User: One loop threonine in orotidine 5'-phosphate decarboxylase from Williamsoniiplasma meets both CDR1 and CDR3 of a designed nanobody. I'd like to explore the interface around it, numbering each chain sequentially.

Target: MKSKPIIALDFSNQKDLDHFLNQFKNEKLFLKVGLELFVKFGSNIITQLKNQGHQIFIDLKLHDIPNTVENAFTNLIELNPDIITVHAAGGVDMLKNLRQIIDEHQASTKIFAVTILTSINNEVLSEQWKVNKTVEQQVLDFAQIAKSAQLDGVVCSVGEVEQIKQKFGSDFLCLTPGIRNHLKHSDQKRVATIQEAKQAKSDFIVVGREITKSSKPYETYLEIKKVWEENE

Starting nanobody: QVKLEESGGGLVQAGGSLRLSCAASGSSLYHFGVGWFRQAPGKEREFVADISIYKDSTYYADSVKGRFTIYRDNYKNTVYLQMNSLKPEDTAVYYCNALDAMTDREYWGQGTQVTVSS

This is the structural model for those sequences.
């Protein structure tokens, strides 16, 4: 059974967020809360959205020394999120105890590792980080760290999913952006983009501005959900 | 932050060829869907071609299909538009558009002029 498309929230105040969510009537959603929203509203926004019946992806990309990450992760688990992100660049020692924390809290939370931030290109890797690899190869090496630490999967692009599944197995999950929005929208283009994610065997898709900036966000979400969840 | 710089435009006779380049700085195009759009004087901006992050799948407007080819070089952080068999109707300012699949942010270049003389 496919997970609901995840909606990336990008609002700067409570009023705009409430106005957006009210357009979905009683629909129960899967919502991503990132660093900006979490810093602004704290954990209260997570509790509010969970109480409204939504699934929650806390996308803070934890990255610090191991004890700090473990303590922060424990605090987040107490909010009953469905997904939490951490940075693979922290290494196995930063990540290795997080599975145990989930088990001790009897939580069903999935842990995904972020591999390469989009600000990191081949020039940054070779000239600043002094790494003699392509971005593509570094992504696979970071995915290996996540696998070694028993994380559930990685955040990656649709173009990376097949290589990751081939190398680490189909049970290693991929959370991808499922919709890319070129300026000339059409139902055929949107359908093709979602079909690429399905063909690649992505496990989760995240959609942002295509929904949050839509003149009809509920209709847009339902179209995306229909295509994503279809078994064809 | 992310900046797109188009180049390769110019004046060419009908039947000729040009190759446009869209080079990015401040981010890796590895995670971007990239498209080319054009705007002729007095007309609205129209889609020309794009290339997906998934297997570099390509899409073309009917008016350029068979004549234009879009491709990327992730090592050079650049996307190209090879334009062959140019017609006066292809005269326009050509814009690169990049959509960051990981952050859902969109970026535009400043454009490069292509003029096809009859």

Model: That is the target's Thr118. The structures and binding effects here may be plausible, but all are computed, not measured.

User: In the nanobody, what do Ser28 to Asp and Ile53 to Gln do together?

Model: Ser28 rests against the target's Asn121, while Ile53 grazes Ser157, Val158 and Gly159. The pair is predicted to be neutral, so the starting design stays. Asp28 hydrogen-bonds to the target's Asn122 backbone, but the nanobody's Tyr30 loses Glu136 and Glu160, perhaps cancelling the gain.

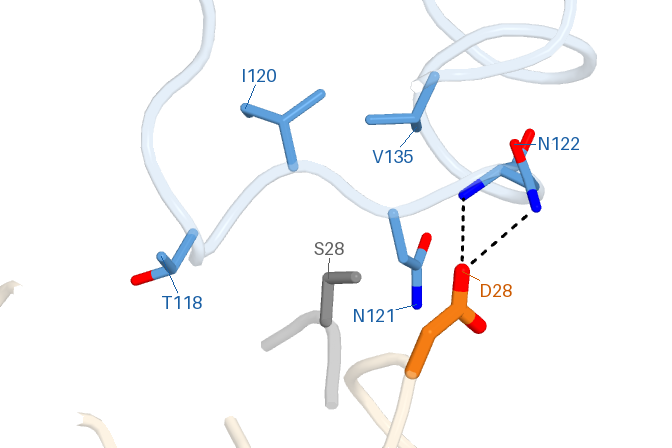
Ser28 to Asp near Asn121 and Asn122, with the old side chain gray, the new one orange and target residues blue. Only one of the repeated predictions is pictured each time, with dashes for its possible hydrogen bonds; the text goes by what most predictions agree on, which may be fewer bonds.

User: What about His31 to Gln, Ser52 to Gln, Tyr54 to Trp and Arg105 to Gln?

Model: On the target, His31 hydrogen-bonds to Glu160, Ser52 to Glu196 and Tyr54 to Glu162; Arg105 sits near the like-charged Arg209. This mutant is predicted to weaken binding greatly and is dropped. It has no reliable modelled placement, and no single mutation can be blamed.

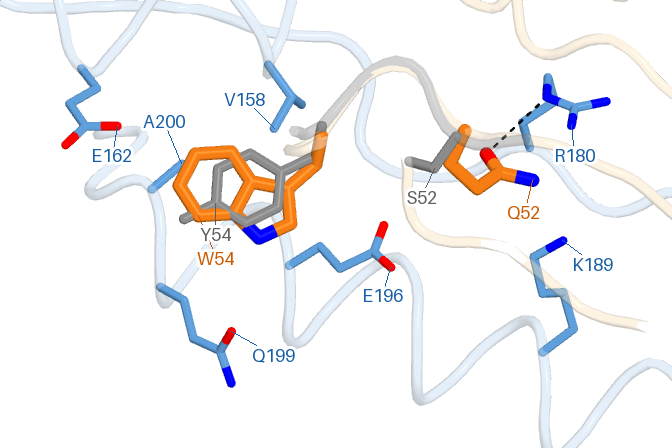
Tyr54 to Trp and Ser52 to Gln, with the target's Glu162, Lys189 and Glu196.

User: And Gly26 to Asn with Ile53 to Val?

Model: Both are peripheral, with Gly26 brushing the target's Ser119 and Ile53 the stretch from Ser157 to Gly159. The predicted effect is positive, making this the best design so far. Asn26 only skims Asn121 and Val53 only Gly159, so the contacts don't explain the gain.

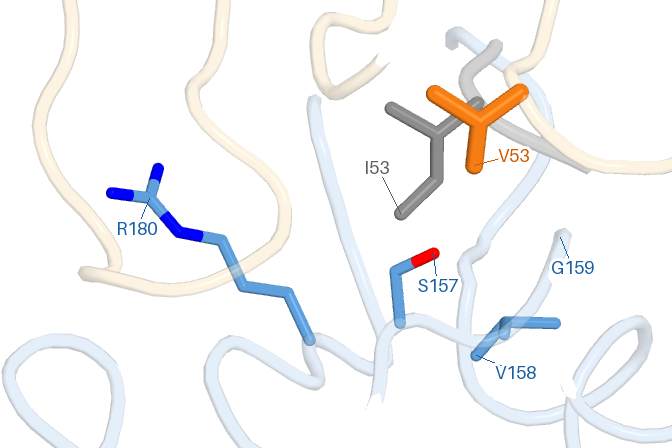
Ile53 to Val beside the target's Ser157, Val158 and Gly159.

User: From there, what does Lys55 to Asp do?

Model: Lys55, in CDR2, forms a salt bridge with the target's Glu162. The reversal is computed to be strongly unfavorable and is discarded. No dependable pose emerges, probably because attraction to this acidic patch becomes repulsion.

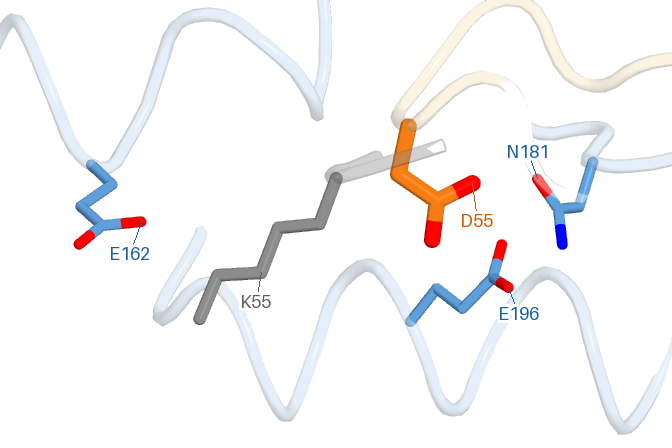
Lys55 to Asp near the target's Glu162 and Glu196.

User: How does Asp50 to Glu fare?

Model: In the best design so far, Asp50 of CDR2 makes a salt bridge with the target's Arg190. The mutant underperforms in silico, so Asp stays. Glu50 loses the bridge and only grazes His182 and Lys189, suggesting that length matters as well as charge.

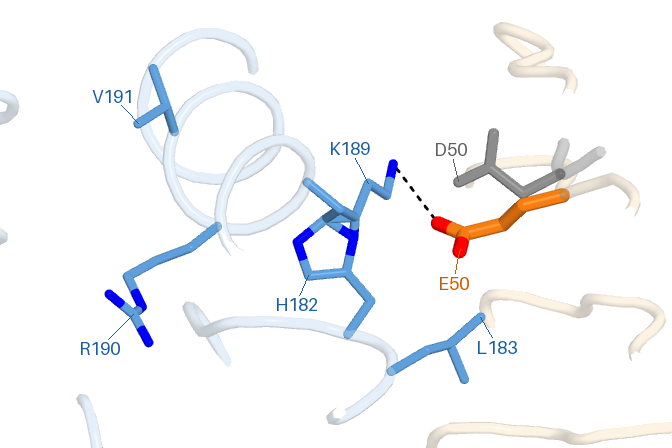
Asp50 to Glu near the target's His182, Lys189 and Arg190.

User: What if Ser28 to Thr, His31 to Asn, Tyr59 to Ser and Leu99 to Ile come together?

Model: Ser28 contacts the target's Asn121, His31 its Thr118 and Glu160, Tyr59 its Lys189, and Leu99 its Arg180. The set is predicted to strengthen binding and is carried forward. Asn31 hydrogen-bonds to Ser157 and Glu160, Ile99 moves onto Arg190, and Thr28 and Ser59 keep their partners. The nanobody's Asp50 also gains a hydrogen bond to the Lys189 backbone. A closer fit to that loop may help, but the credit cannot be divided.

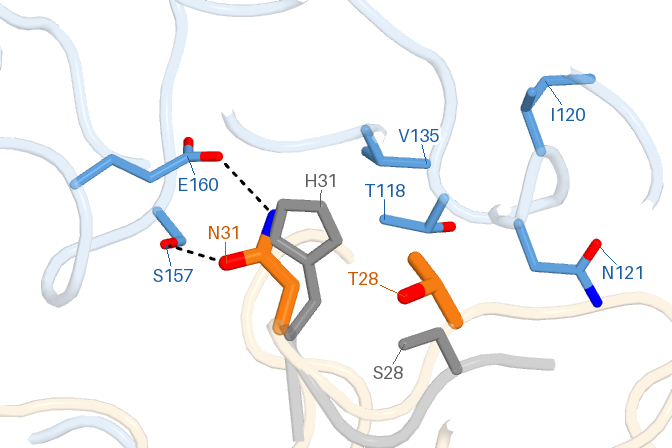
His31 to Asn and Ser28 to Thr, with the target's Thr118, Asn121, Ser157 and Glu160.

User: What about Tyr54 to Trp alone?

Model: Tyr54 lies against the target's Val158, Glu196, Gln199 and Ala200 and hydrogen-bonds to Glu162. The mutation is predicted to be neutral and is not adopted. Trp54 keeps most of the packing and hydrogen-bonds to Gln199 instead, apparently an even trade.

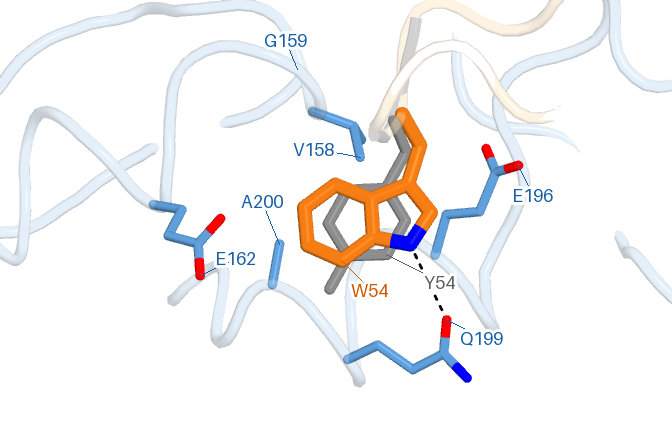
Tyr54 to Trp among the target's Val158, Glu162, Glu196 and Gln199.

User: And Asn97 to Ile?

Model: Asn97, in CDR3, touches and hydrogen-bonds to the target's Arg190. The predicted effect is negative, so Asn remains. Ile97 contacts the target's Leu183 instead, and the nanobody's Phe37 also leaves Arg190. A nonpolar side chain cannot supply the hydrogen bond, which likely helps position the arginine.

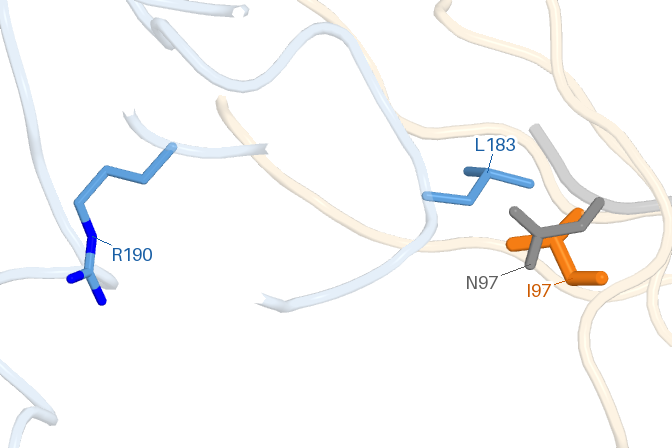
Asn97 to Ile with the target's Leu183 and Arg190.

User: What happens with Asn26 to Gly and Met102 to Trp?

Model: Asn26 skims the target's Ser119 and Asn121, whereas Met102 nestles among Thr118, Val155, Cys156, Ser157 and Pro177. The pair is predicted to be highly deleterious and is rejected. Trp102 loses Ser157, the nanobody shifts, and its Asn31 loses the hydrogen bond to Glu160. The rigid ring may be too bulky, though the return to Gly26 could contribute.

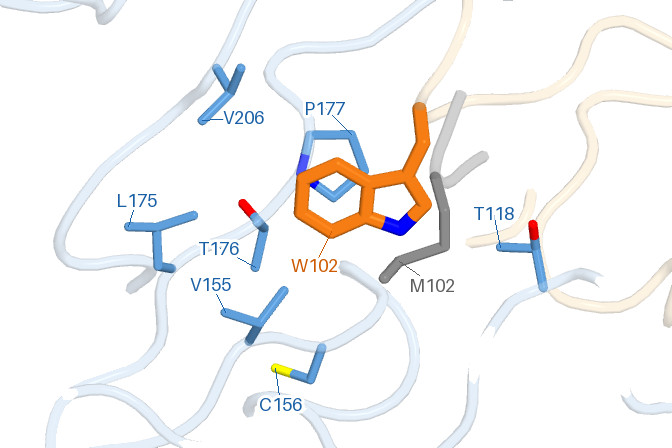
Met102 to Trp near the target's Thr118, Val155, Cys156 and Pro177.

User: How about Asn31 to Tyr?

Model: Asn31, in CDR1, hydrogen-bonds to the target's Ser157 and Glu160. The mutant outperforms in silico and becomes the best design so far. Tyr31 keeps the Glu160 bond while lying against Ile116, Thr118 and Ser157, and the nanobody's Thr28 gains Thr118 and Ile120. The ring probably fills space Asn left empty, while its hydroxyl suits the glutamate.

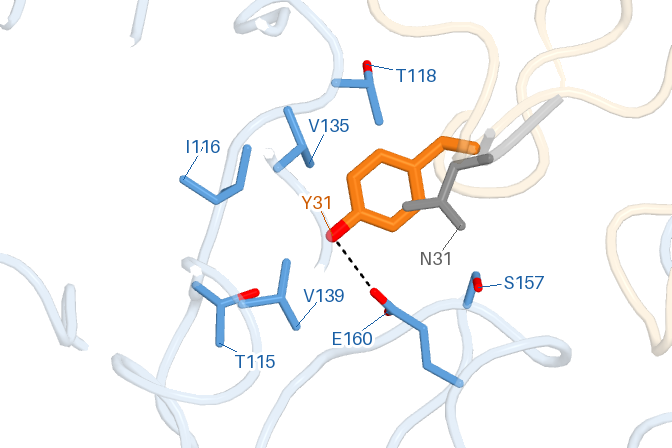
Asn31 to Tyr among the target's Ile116, Thr118, Ser157 and Glu160.

User: With Tyr31 in place, what does Tyr54 to Trp do?

Model: Tyr54 still has the same packing and its bond to the target's Glu162. Here the mutation is computed to be unfavorable, and Tyr stays. Trp54 packs similarly but bonds to neither Glu162 nor Gln199. The nanobody's Asp50 also loses its Arg190 salt bridge, and Ser52 its Glu196 bond. Trp seems tolerable only when it finds a replacement hydrogen bond.

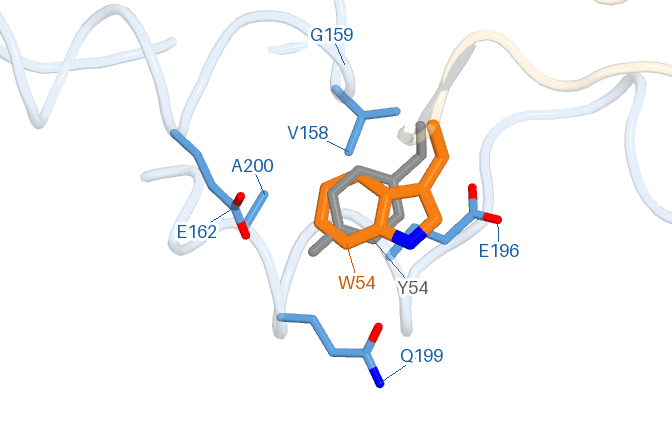
Tyr54 to Trp beside the target's Glu162, Glu196, Gln199 and Ala200.

User: What about Tyr30 to Phe, Asp50 to Asn, Ser59 to Thr and Met102 to Leu?

Model: Tyr30 hydrogen-bonds to the target's Glu160, Asp50 grips Lys189 and Arg190, Ser59 touches Lys189, and Met102 sits by Val155 and Pro177. Together these are predicted to weaken binding sharply, and none is kept. Phe30 lacks the hydrogen-bonding hydroxyl, uncharged Asn50 makes no lasting contact, Thr59 only brushes Lys189, and Leu102 misses Val155. Any of these losses could matter.

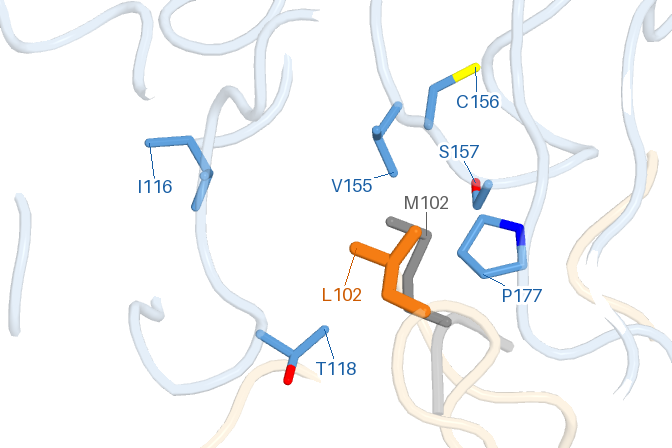
Met102 to Leu near the target's Thr118, Val155, Cys156 and Pro177.

User: And Ile51 to Trp?

Model: Ile51 makes only glancing contact with the target's Lys189 and Arg190. The predicted effect is strongly negative, so Ile is retained. Trp51 touches them no more firmly, while its neighbors lose contacts: Asp50 its Arg190 salt bridge, and Ser52 its Glu196 bond. The bulk may distort CDR2.

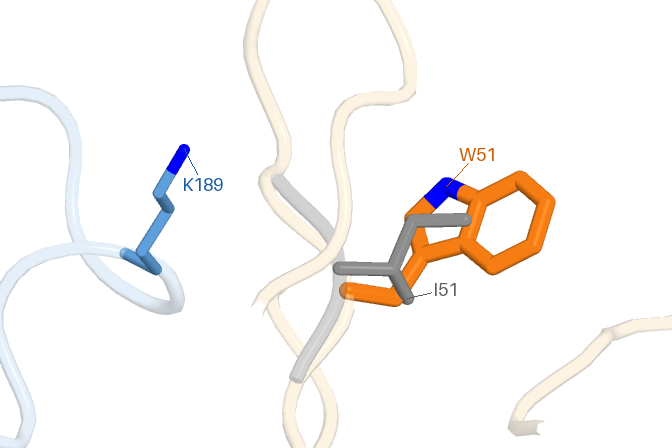
Ile51 to Trp near the target's Lys189.

User: What does Asn97 to Tyr do?

Model: Asn97 still hydrogen-bonds to the target's Arg190. This mutant underperforms badly in silico and is set aside. Tyr97 reaches the Gln188 backbone and Lys189 instead, and the nanobody's Phe37 trades Arg190 for Lys189. As with Ile, losing the hold on Arg190 is the likely cost.

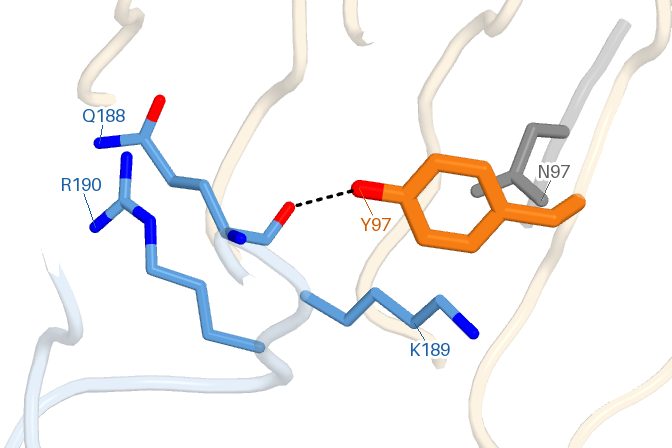
Asn97 to Tyr with the target's Gln188, Lys189 and Arg190.

User: And Asp50 to Glu in this background?

Model: Asp50 now hydrogen-bonds to the backbone of the target's Lys189 and Arg190, besides forming the salt bridge. The mutation is predicted to be deleterious and is not kept. Glu50 preserves those interactions, though the nanobody's Tyr31 loses Ile116. The local contacts don't explain the result, but the extra length may subtly displace the nanobody.

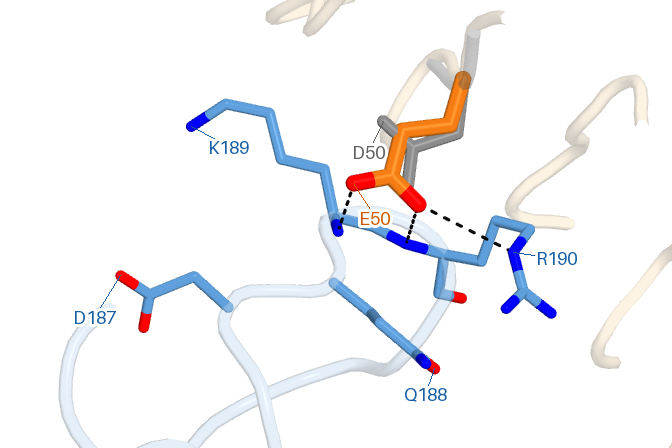
Asp50 to Glu beside the target's Gln188, Lys189 and Arg190.

User: Which design is best overall, and what does this target want?

Model: The best carries Asn26, Thr28, Tyr31, Val53, Ser59 and Ile99. It far outperforms the start in silico, and its interface is predicted with confidence.

Final nanobody: QVKLEESGGGLVQAGGSLRLSCAASNSTLYYFGVGWFRQAPGKEREFVADISVYKDSTSYADSVKGRFTIYRDNYKNTVYLQMNSLKPEDTAVYYCNAIDAMTDREYWGQGTQVTVSS

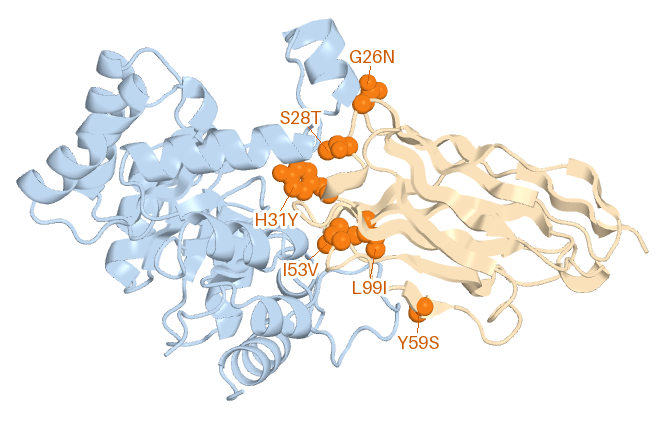
The final complex, target pale blue and nanobody pale orange, with side chains that differ from the start as orange spheres.

The predictions favor aromatic rings with hydroxyls facing the target's glutamates: the nanobody's Tyr31 at Glu160 and Tyr54 at Glu162, with Lys55 supplying positive charge there. At the target's Lys189 and Arg190, they favor short polar side chains, the acidic Asp50 and the hydrogen-bonding Asn97. Tyr30 at Glu160 and the flexible Met102 between Thr118 and Pro177 also look worth keeping, though both are changed only in combinations.

On the nanobody, they argue against an acid at 55, a longer acid at 50, Ile or Tyr at 97, and Trp at 51 or possibly 102. Trp at 54 is neutral at best.